# An antibody Fv against a Bacillota DUF1858 protein

## The starting design and how it sat

The target was a DUF1858 domain-containing protein from Bacillota, and the binder was a 228-residue antibody Fv. All structures and outcomes here were computed, and none came from experiment.

Target sequence: MAKFTPQSLVEDILNNPEAVKVVESLVPGVSKNPMIKMVKKFTLEKLSSLPQANLPKEKLDRLLQELNDKVKD

Starting design: VH: QVQLQQPGAELVKPGASVRLSCKASGYNFTKGFMYWVRQRPGQGLQSIGGIYALIEFTNFNERFKTKATLTVDKSSSIAYLQLNSLTSEDSAVYYCTRLEKAENALVFGYWGQGTLVTVSA VL: DIQMTQTTSSLSASLGDRVTISCRASQDISNELNWYQQKPDGTVKLLIYYTSRLESGVSSRFSGSGSGTDYSLTIKNLEQEDIATYFCQQTYDELLTFGGGTKLEIK

Computed backbone of the complex, before any changes:
Amino acid sequence: MAKFTPQSLVEDILNNPEAVKVVESLVPGVSKNPMIKMVKKFTLEKLSSLPQANLPKEKLDRLLQELNDKVKD
Amino acid sequence: QVQLQQPGAELVKPGASVRLSCKASGYNFTKGFMYWVRQRPGQGLQSIGGIYALIEFTNFNERFKTKATLTVDKSSSIAYLQLNSLTSEDSAVYYCTRLEKAENALVFGYWGQGTLVTVSA
Amino acid sequence: DIQMTQTTSSLSASLGDRVTISCRASQDISNELNWYQQKPDGTVKLLIYYTSRLESGVSSRFSGSGSGTDYSLTIKNLEQEDIATYFCQQTYDELLTFGGGTKLEIK
């Protein structure tokens, strides 16, 4: 079972095609941002702390909820 | 405009360490990656690694992880490359270069002039 | 790690010629491939990014193409200023690896 938390790595999302679809539905264009590969070892919480990630706490919480609702093992 | 200033040369002894500087101006230094590239005499460009200045996060190519340390001085907008336990194989030109986004692609759009490091007894 | 190979280390051509420089990646890099020019004085500049996009201020005599693992840089109507070494670079992952370079000399 895929479980996503603030401690999940960015690469865990990128390596899961279903997770990528969920991310694209909530934050269109994020998976196409070339800088995302440069931070693949960040946790989602750490990524949200960067202003240019445009992933404030409320967006991160919504993303985690959608990931856990929609992504199956 | 964007400028990356590096000293022209450093002469160092085998076994010593050296810290190379790259002073950045003309852009927001803290919100980006600075990369370092080595070029040995007569050879090609080798990406060493980069540092994201705001949080000092580093990406390293594996072959350089024990040889090199990347740091920054955010208040002065200076990136540093420290090379340890120098040997003649470390004699090279070392470039700093800014990683940036161009039309959803990553590029090294701005380069320093390079610092020639000579390791000589 | 992604390895970038430029099998031709040096290339000699005449003014006005058309040359093609090849670059191969050890895996599919989805067109995330740049080309750089290094002049004899050591100055490095970006020519082409994302396989085929020409950097601002770069002559349209330069063009890039390719996909998957195989990429190339084409220089048409060679001029004296094109004497340089040309490097490909993958930007598919965070290592940003360069090819070994192809030195272009003009006869």

Numbering is sequential along each chain, with no antibody scheme applied. Binder residues are marked VH or VL.

The Fv sat over a helical stretch of the target and the loop that follows it. VH F33, Y35, L99 and L106 gathered around target M38, while CDR-H2 covered target F42, K46 and L50 and reached Q52. The light chain met two target lysines, with VL E32 pairing with K37 and VL E94 with K40.

Each candidate was built on the parent sequence, meaning the best design up to that point, and compared with it.

## The heavy chain, from M38 to Q52

The first candidate combined VH F33M and VH L106Y. VH F33 had packed against target M38, and VH L106 against target P34, M35 and M38. The pair likely disfavored complex formation and was dropped. No reliable pose emerged. Losing a rigid ring or crowding the helix with tyrosine could each have hurt, but the two effects could not be separated.

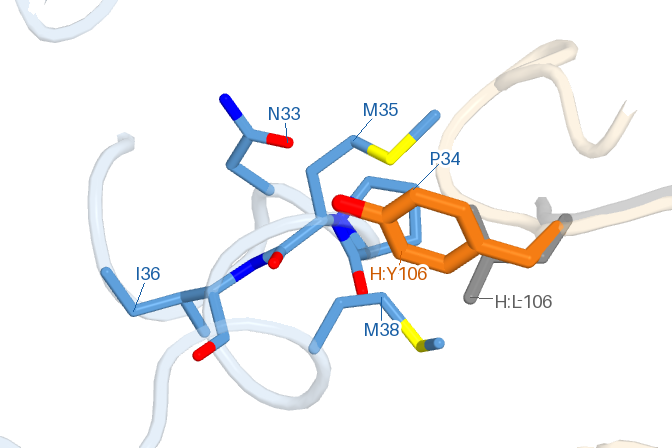
VH L106Y overlaid on the parent pose near target P34, M35 and M38, with the old side chain gray, the new one orange and target residues blue. In every panel, a dashed line is a polar contact in that particular model; only those that persist from model to model count as bonds in the text.

VH I55W replaced a CDR-H2 isoleucine that lay against target F42, K46 and L50. Predicted affinity stayed about level, so the parent sequence was retained. The tryptophan contacted target K46 and S49. VH Y52 traded its hydrogen bond to target Q52 for packing on F42, while VH F33 reached target V39 and VL L96 reached M38. The bulky ring seemed to redistribute contacts without a net gain.

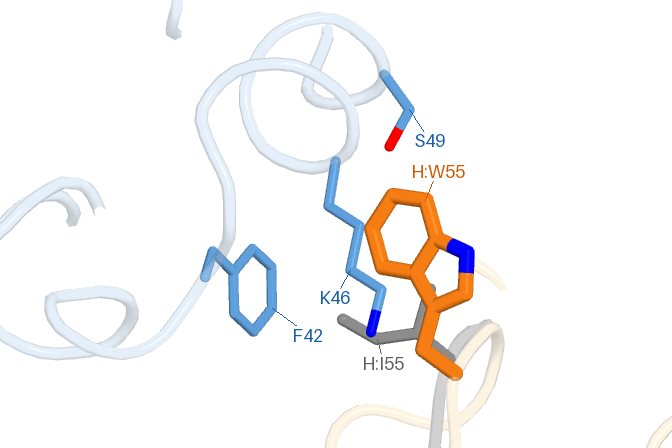
VH I55W near target F42, K46 and S49, with the old binder overlaid on the new pose.

VH F33R altered the ring beside target M38, this time as a single change. Swapped into the parent sequence, it severely impaired predicted binding and was discarded. The complex could not be placed with confidence. Arginine probably suited the spot poorly because it brought a charge to a nonpolar patch on a lysine-rich face.

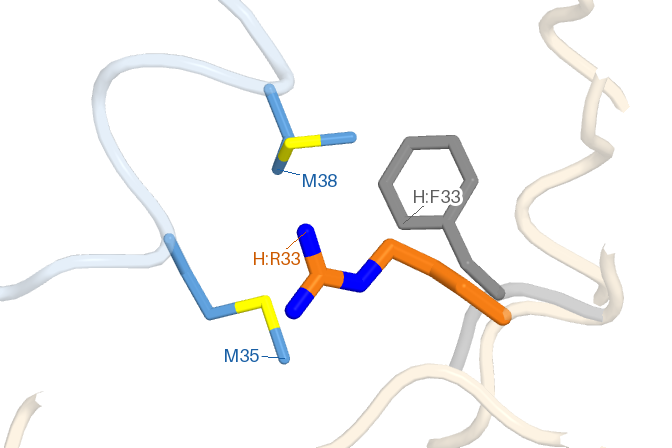
VH F33R overlaid on the parent pose near target M35 and M38.

VH F57Y added a hydroxyl to the ring resting on target F42. In the models it appeared neutral, and it was not kept. Tyrosine still packed on F42 and also touched target K41, but formed no hydrogen bond, which may explain why the two rings behaved alike.

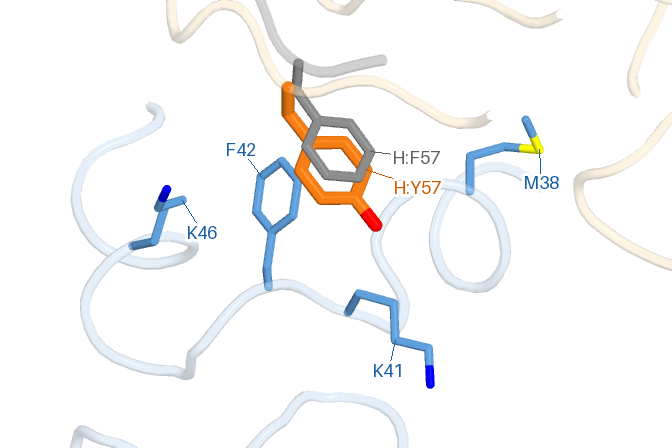
VH F57Y near target K41, F42 and K46.

VH L54I reshaped a side chain that only grazed target L50 and P51. The variant was predicted to perform on par with the parent sequence and was set aside. Isoleucine made no lasting contact, suggesting that this edge position contributed little.

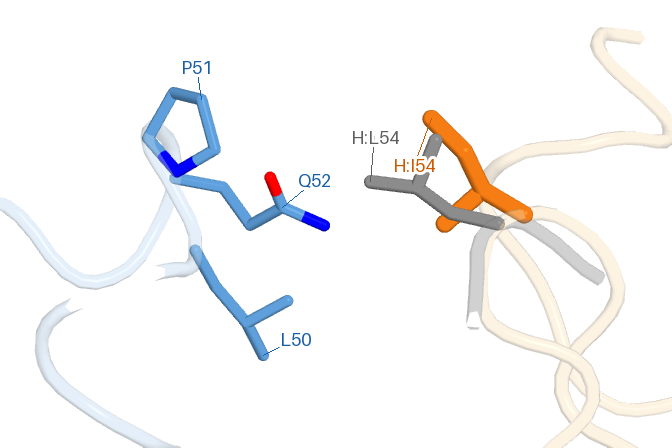
VH L54I near target L50, P51 and Q52.

VH Y52N and VH L99K came together. The tyrosine had hydrogen-bonded to target Q52, and the leucine had packed against target M35 and M38. The combination likely disfavored complex formation to a large degree and was dropped. With no trustworthy pose, the cause remained open. A lysine among methionines was a plausible liability, but so was the loss of the aromatic ring.

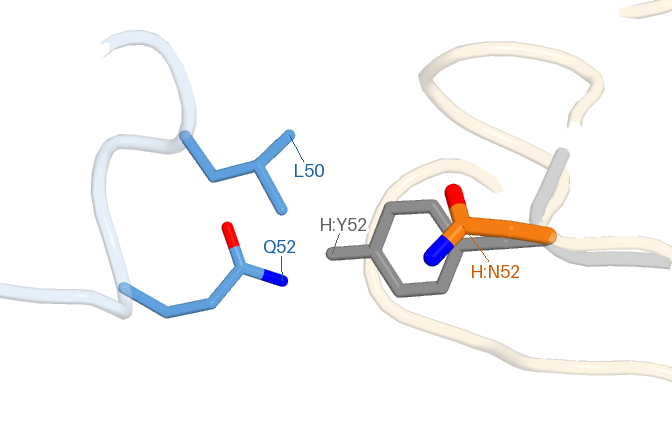
VH Y52N overlaid on the parent pose near target L50 and Q52.

## The CDR3 loops and the target's P34 to K40 stretch

The next candidate paired VH N104L with VL Y92E. VH N104 had brushed target P34, and the backbone of VL Y92 had hydrogen-bonded to target K37. Predicted affinity was essentially unchanged, and neither change was carried forward. The leucine skimmed target K32 and P34, while the glutamate lost the backbone bond and formed no salt bridge with K37. Having an opposite charge nearby was apparently not enough to make an ion pair.

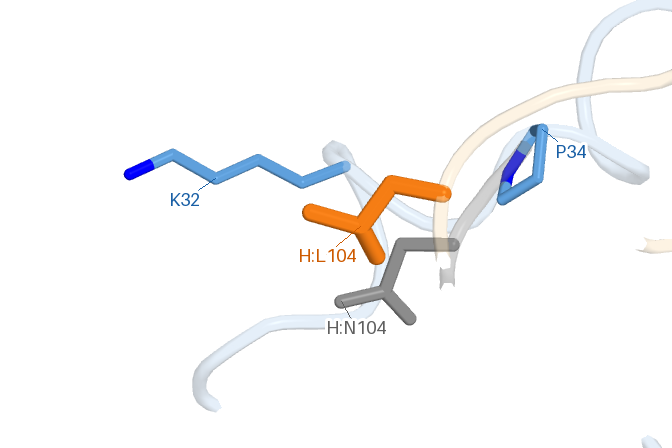
VH N104L near target K32 and P34.

VL Y92K put a positive charge at the same position, whose backbone bonded to target K37. Placed in the parent sequence, it did not appreciably alter predicted binding and was left out. The lysine made only glancing contact with K37, and VH F33 picked up target V39. Since candidates with either charge were tolerated, neither this side chain nor its backbone bond seemed essential.

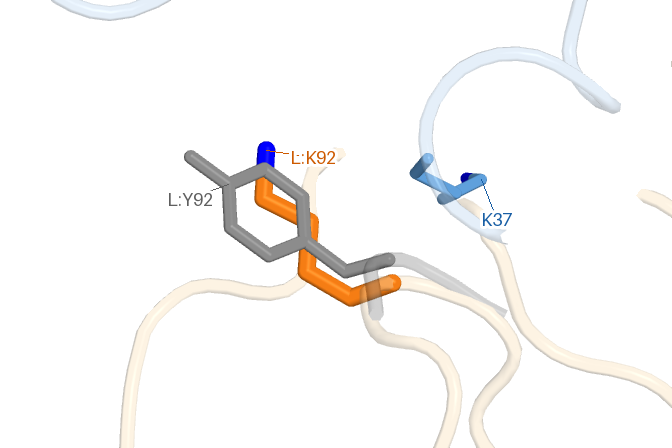
VL Y92K near target K37.

VH E100I removed a CDR-H3 charge that lay just within reach of target M35. Computationally it appeared neutral, and the parent sequence stood. Isoleucine was equally marginal, although VL L96 gained contact with target M38. The position probably sat too far out for a hydrophobic residue to help.

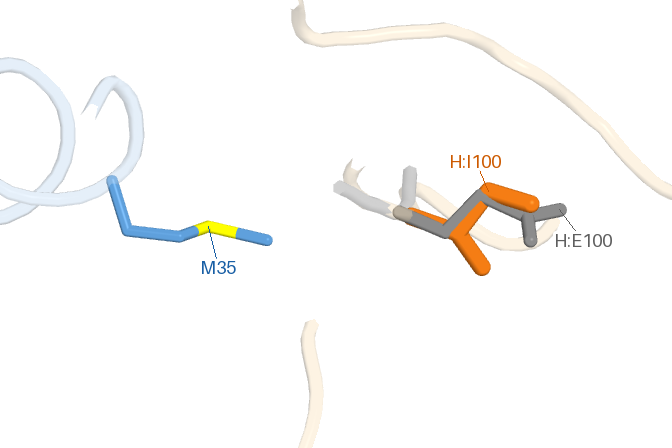
VH E100I near target M35.

VH F33M was then combined with VL E94W. VH F33 had contacted target M38, while VL E94 had packed on target M38 and K40 and formed a salt bridge with K40. This variant was predicted to perform far worse than the parent sequence and was discarded. It gave no dependable pose. Every candidate lacking VH F33 had fared poorly, but tryptophan's bulk and the removal of the acid could also have contributed.

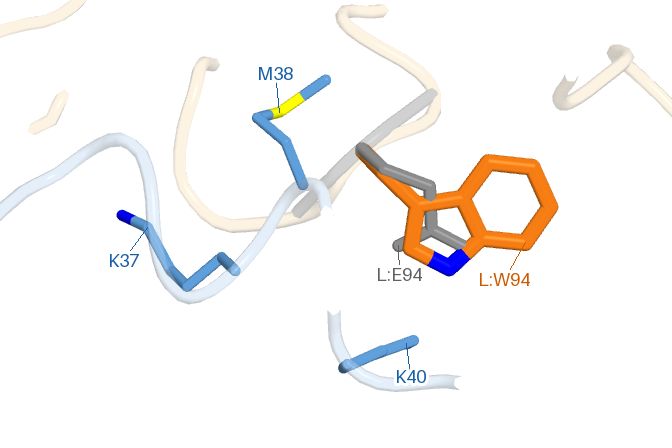
VL E94W overlaid on the parent pose near target K37, M38 and K40.

VH Y35I and VL E94D shortened two neighbors of target M38, the second also being the partner of target K40. Together they likely left complex formation unaffected, and they were not kept. The isoleucine had no stable contact, and the aspartate retained M38 but lost the salt bridge. VH N59 also lost its hydrogen bond to the M38 backbone, while VL L96 gained packing on M38. Those lost contacts seemed dispensable, at least in this combination.

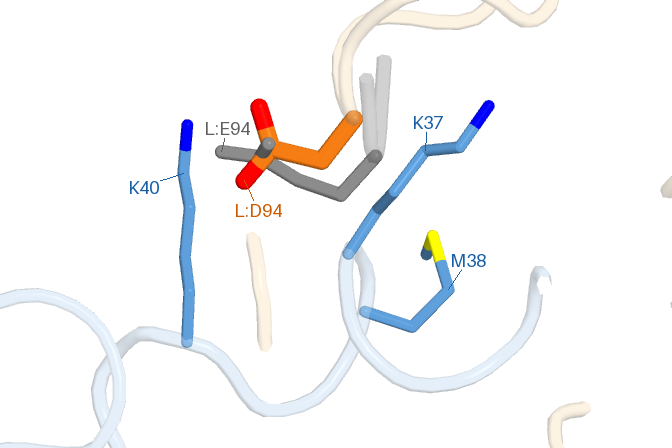
VL E94D near target K37, M38 and K40.

## Target F42, K46 and the rim of the site

VH F57Q exchanged the ring on target F42 for a flexible polar side chain. Predicted affinity improved greatly, and this candidate became the parent sequence. Glutamine kept the F42 packing and added a hydrogen bond to target K46. VH F33 extended its contacts to target M35, V39 and F42, while VH L99 lost M35. The amide probably supplied a bond that neither phenylalanine nor tyrosine had made, and its slimmer shape may have let the target settle against VH F33.

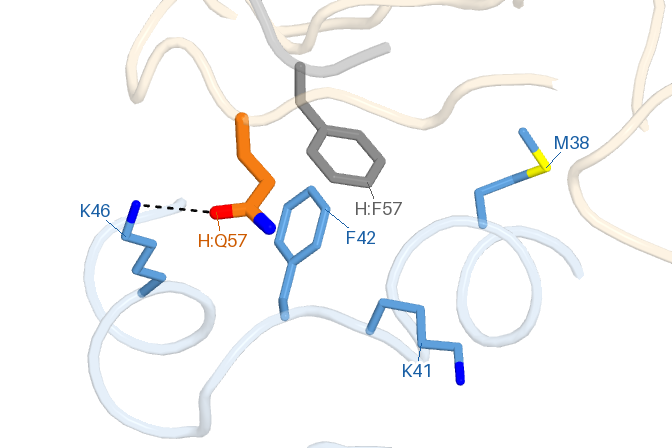
VH F57Q near target K41, F42 and K46.

VH K31N and VL D93S followed. In the new parent sequence, VH K31 had packed on target Q52 and bonded to it through the backbone, while VL D93 had grazed target M38 and K40. Swapped in together, they boosted predicted binding, and both were carried forward. The asparagine kept only the packing on Q52, and the serine lightly touched target K37. VH Q57 gained a hydrogen bond to the target K41 backbone, and the VL T91 backbone regained its bond to K37. The benefit may have come from a small adjustment across the interface, and neither change could be credited alone.

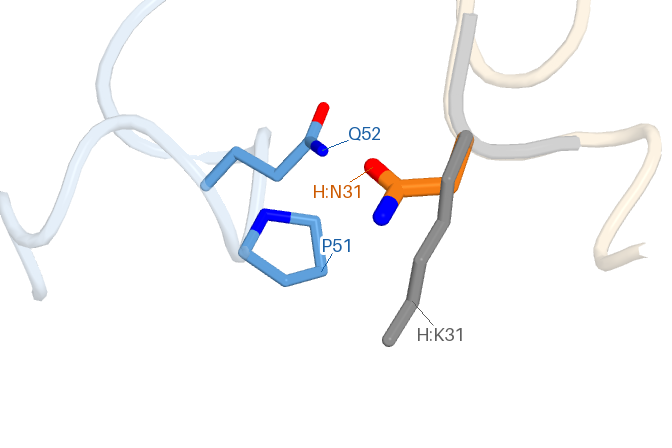
VH K31N near target P51 and Q52.

VH N104D introduced an acid at a position that now packed on target P34. It appeared neutral in the models and was not adopted. Aspartate touched P34 only faintly, and VH N31 lost its packing on target Q52. Like leucine earlier, it found no strong partner at this rim.

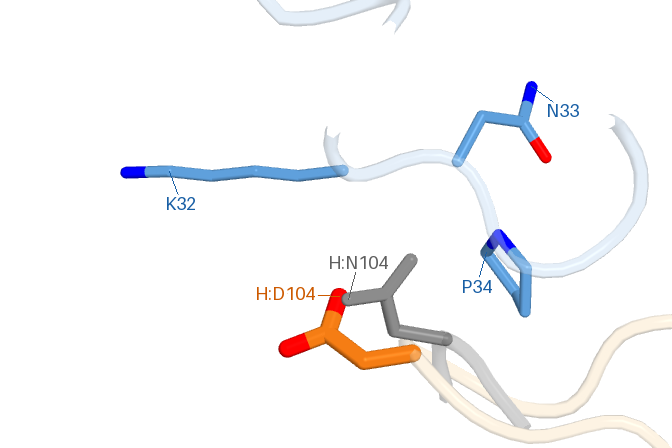
VH N104D near target K32, N33 and P34.

VH N31G removed the side chain resting on target Q52. The variant was predicted to match the parent sequence, which stayed as it was. Glycine hydrogen-bonded to Q52 through its backbone, suggesting that no particular side chain was required here.

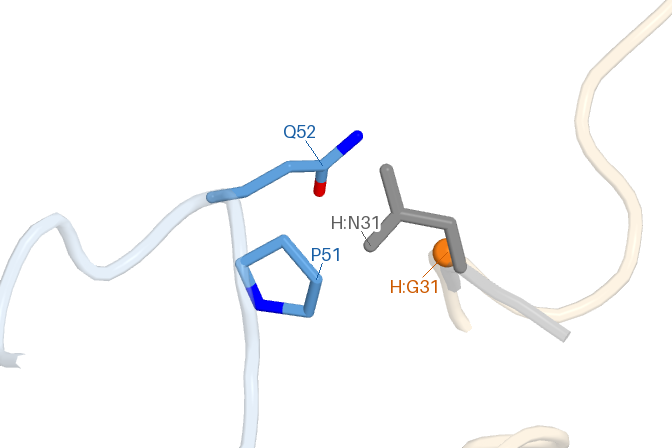
VH N31G near target P51 and Q52.

## Around target M35, M38 and L50

VH E100I was tried on the updated parent sequence, where the glutamate still only skimmed target M35. It likely left complex formation unaffected and was again passed over. Isoleucine had no consistent contact, and VH N31 lost its packing on target Q52. Similar results in two backgrounds supported a peripheral role for this position.

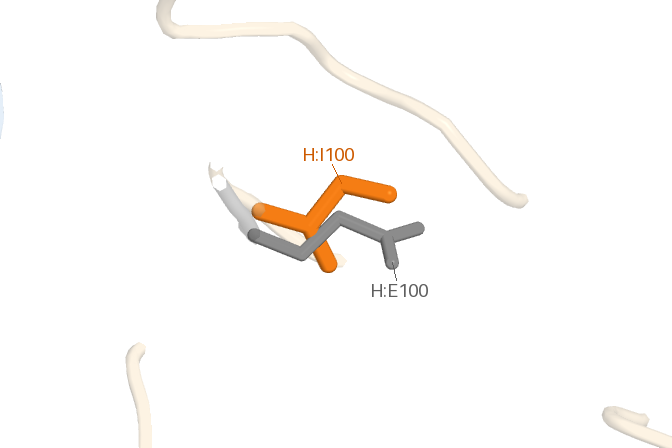
VH E100I, with no target residue close enough to be drawn.

VL L96H changed a CDR-L3 leucine that now packed against target M38. Predicted affinity diminished, so the leucine stayed. Histidine also packed on M38, and the contacts alone did not explain the drop. A polar ring may have been costlier to bury beside methionine.

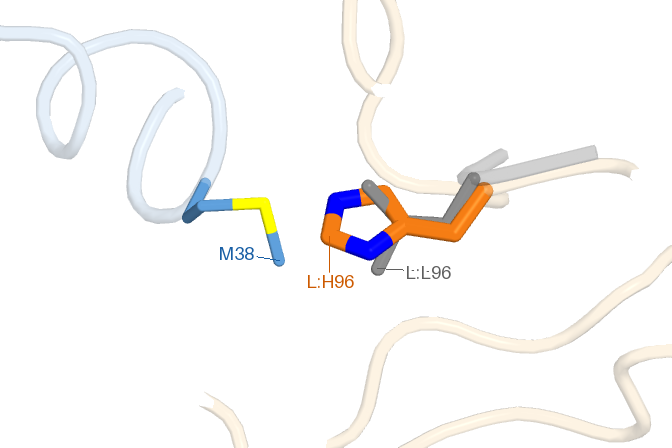
VL L96H near target M38.

VH I55V trimmed one carbon from the side chain lying against target F42, K46 and L50. In the parent sequence, it boosted predicted binding and was kept. Valine held all three contacts, and VH Q57 gained packing on K46. Tryptophan had brought no gain here earlier, whereas the smaller branched residue may have left room for the nearby glutamine.

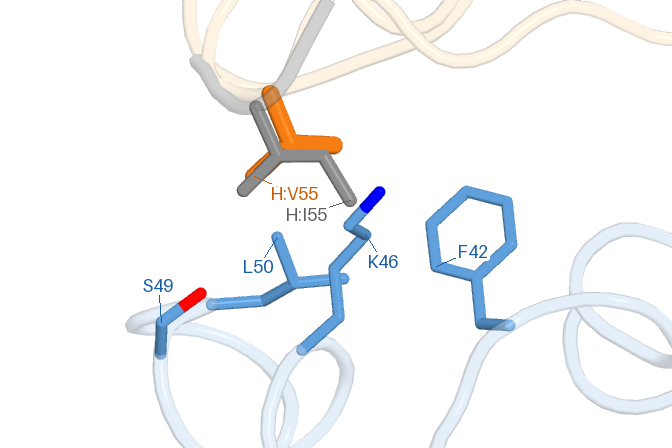
VH I55V near target F42, K46, S49 and L50.

## What the target wanted

The best design carried VH K31N, I55V and F57Q together with VL D93S. Its predicted binding was far better than that of the starting design, and its interface was modelled with confidence.

Final design: VH: QVQLQQPGAELVKPGASVRLSCKASGYNFTNGFMYWVRQRPGQGLQSIGGIYALVEQTNFNERFKTKATLTVDKSSSIAYLQLNSLTSEDSAVYYCTRLEKAENALVFGYWGQGTLVTVSA VL: DIQMTQTTSSLSASLGDRVTISCRASQDISNELNWYQQKPDGTVKLLIYYTSRLESGVSSRFSGSGSGTDYSLTIKNLEQEDIATYFCQQTYSELLTFGGGTKLEIK

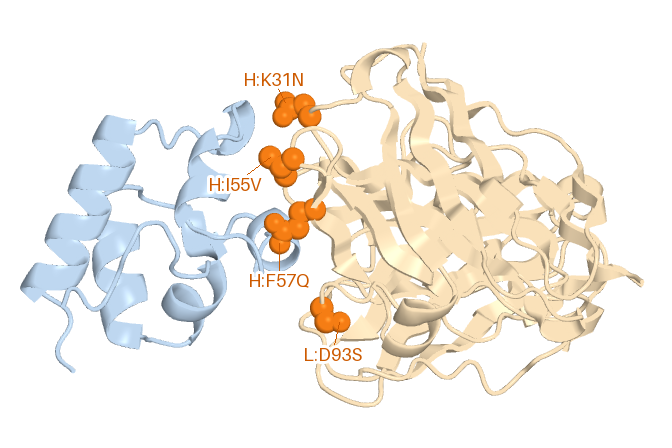
The whole final complex, with the target pale blue, the binder pale orange and the side chains that differ from the start shown as orange spheres.

The predictions favored a largely nonpolar pocket around target M38. Phenylalanine at VH 33 spanned target M35, M38, V39 and F42, supported by leucines at VH 99, VH 106 and VL 96. Arginine at VH 33 and histidine at VL 96 were the clearest things to avoid. Replacing VH Y52, L99 or L106 also looked risky, although each was changed only as part of a pair.

Over target F42, K46 and L50, the models preferred a compact branched residue at VH 55 and glutamine at VH 57, which could both pack and hydrogen-bond. VH Y52 added further packing on F42 and L50.

VL E32 and E94 paired with target K37 and K40 in the final model, though the K40 salt bridge seemed expendable and VL E32 was never varied. Asparagine at VH 31 and serine at VL 93 were favored as a pair, with glycine serving about as well at VH 31. The changes tried at VH 54, 100 and 104 and at VL 92 brought no predicted benefit, so added charge or hydrophobicity on the rim appeared less useful than a close fit around target M38 and F42.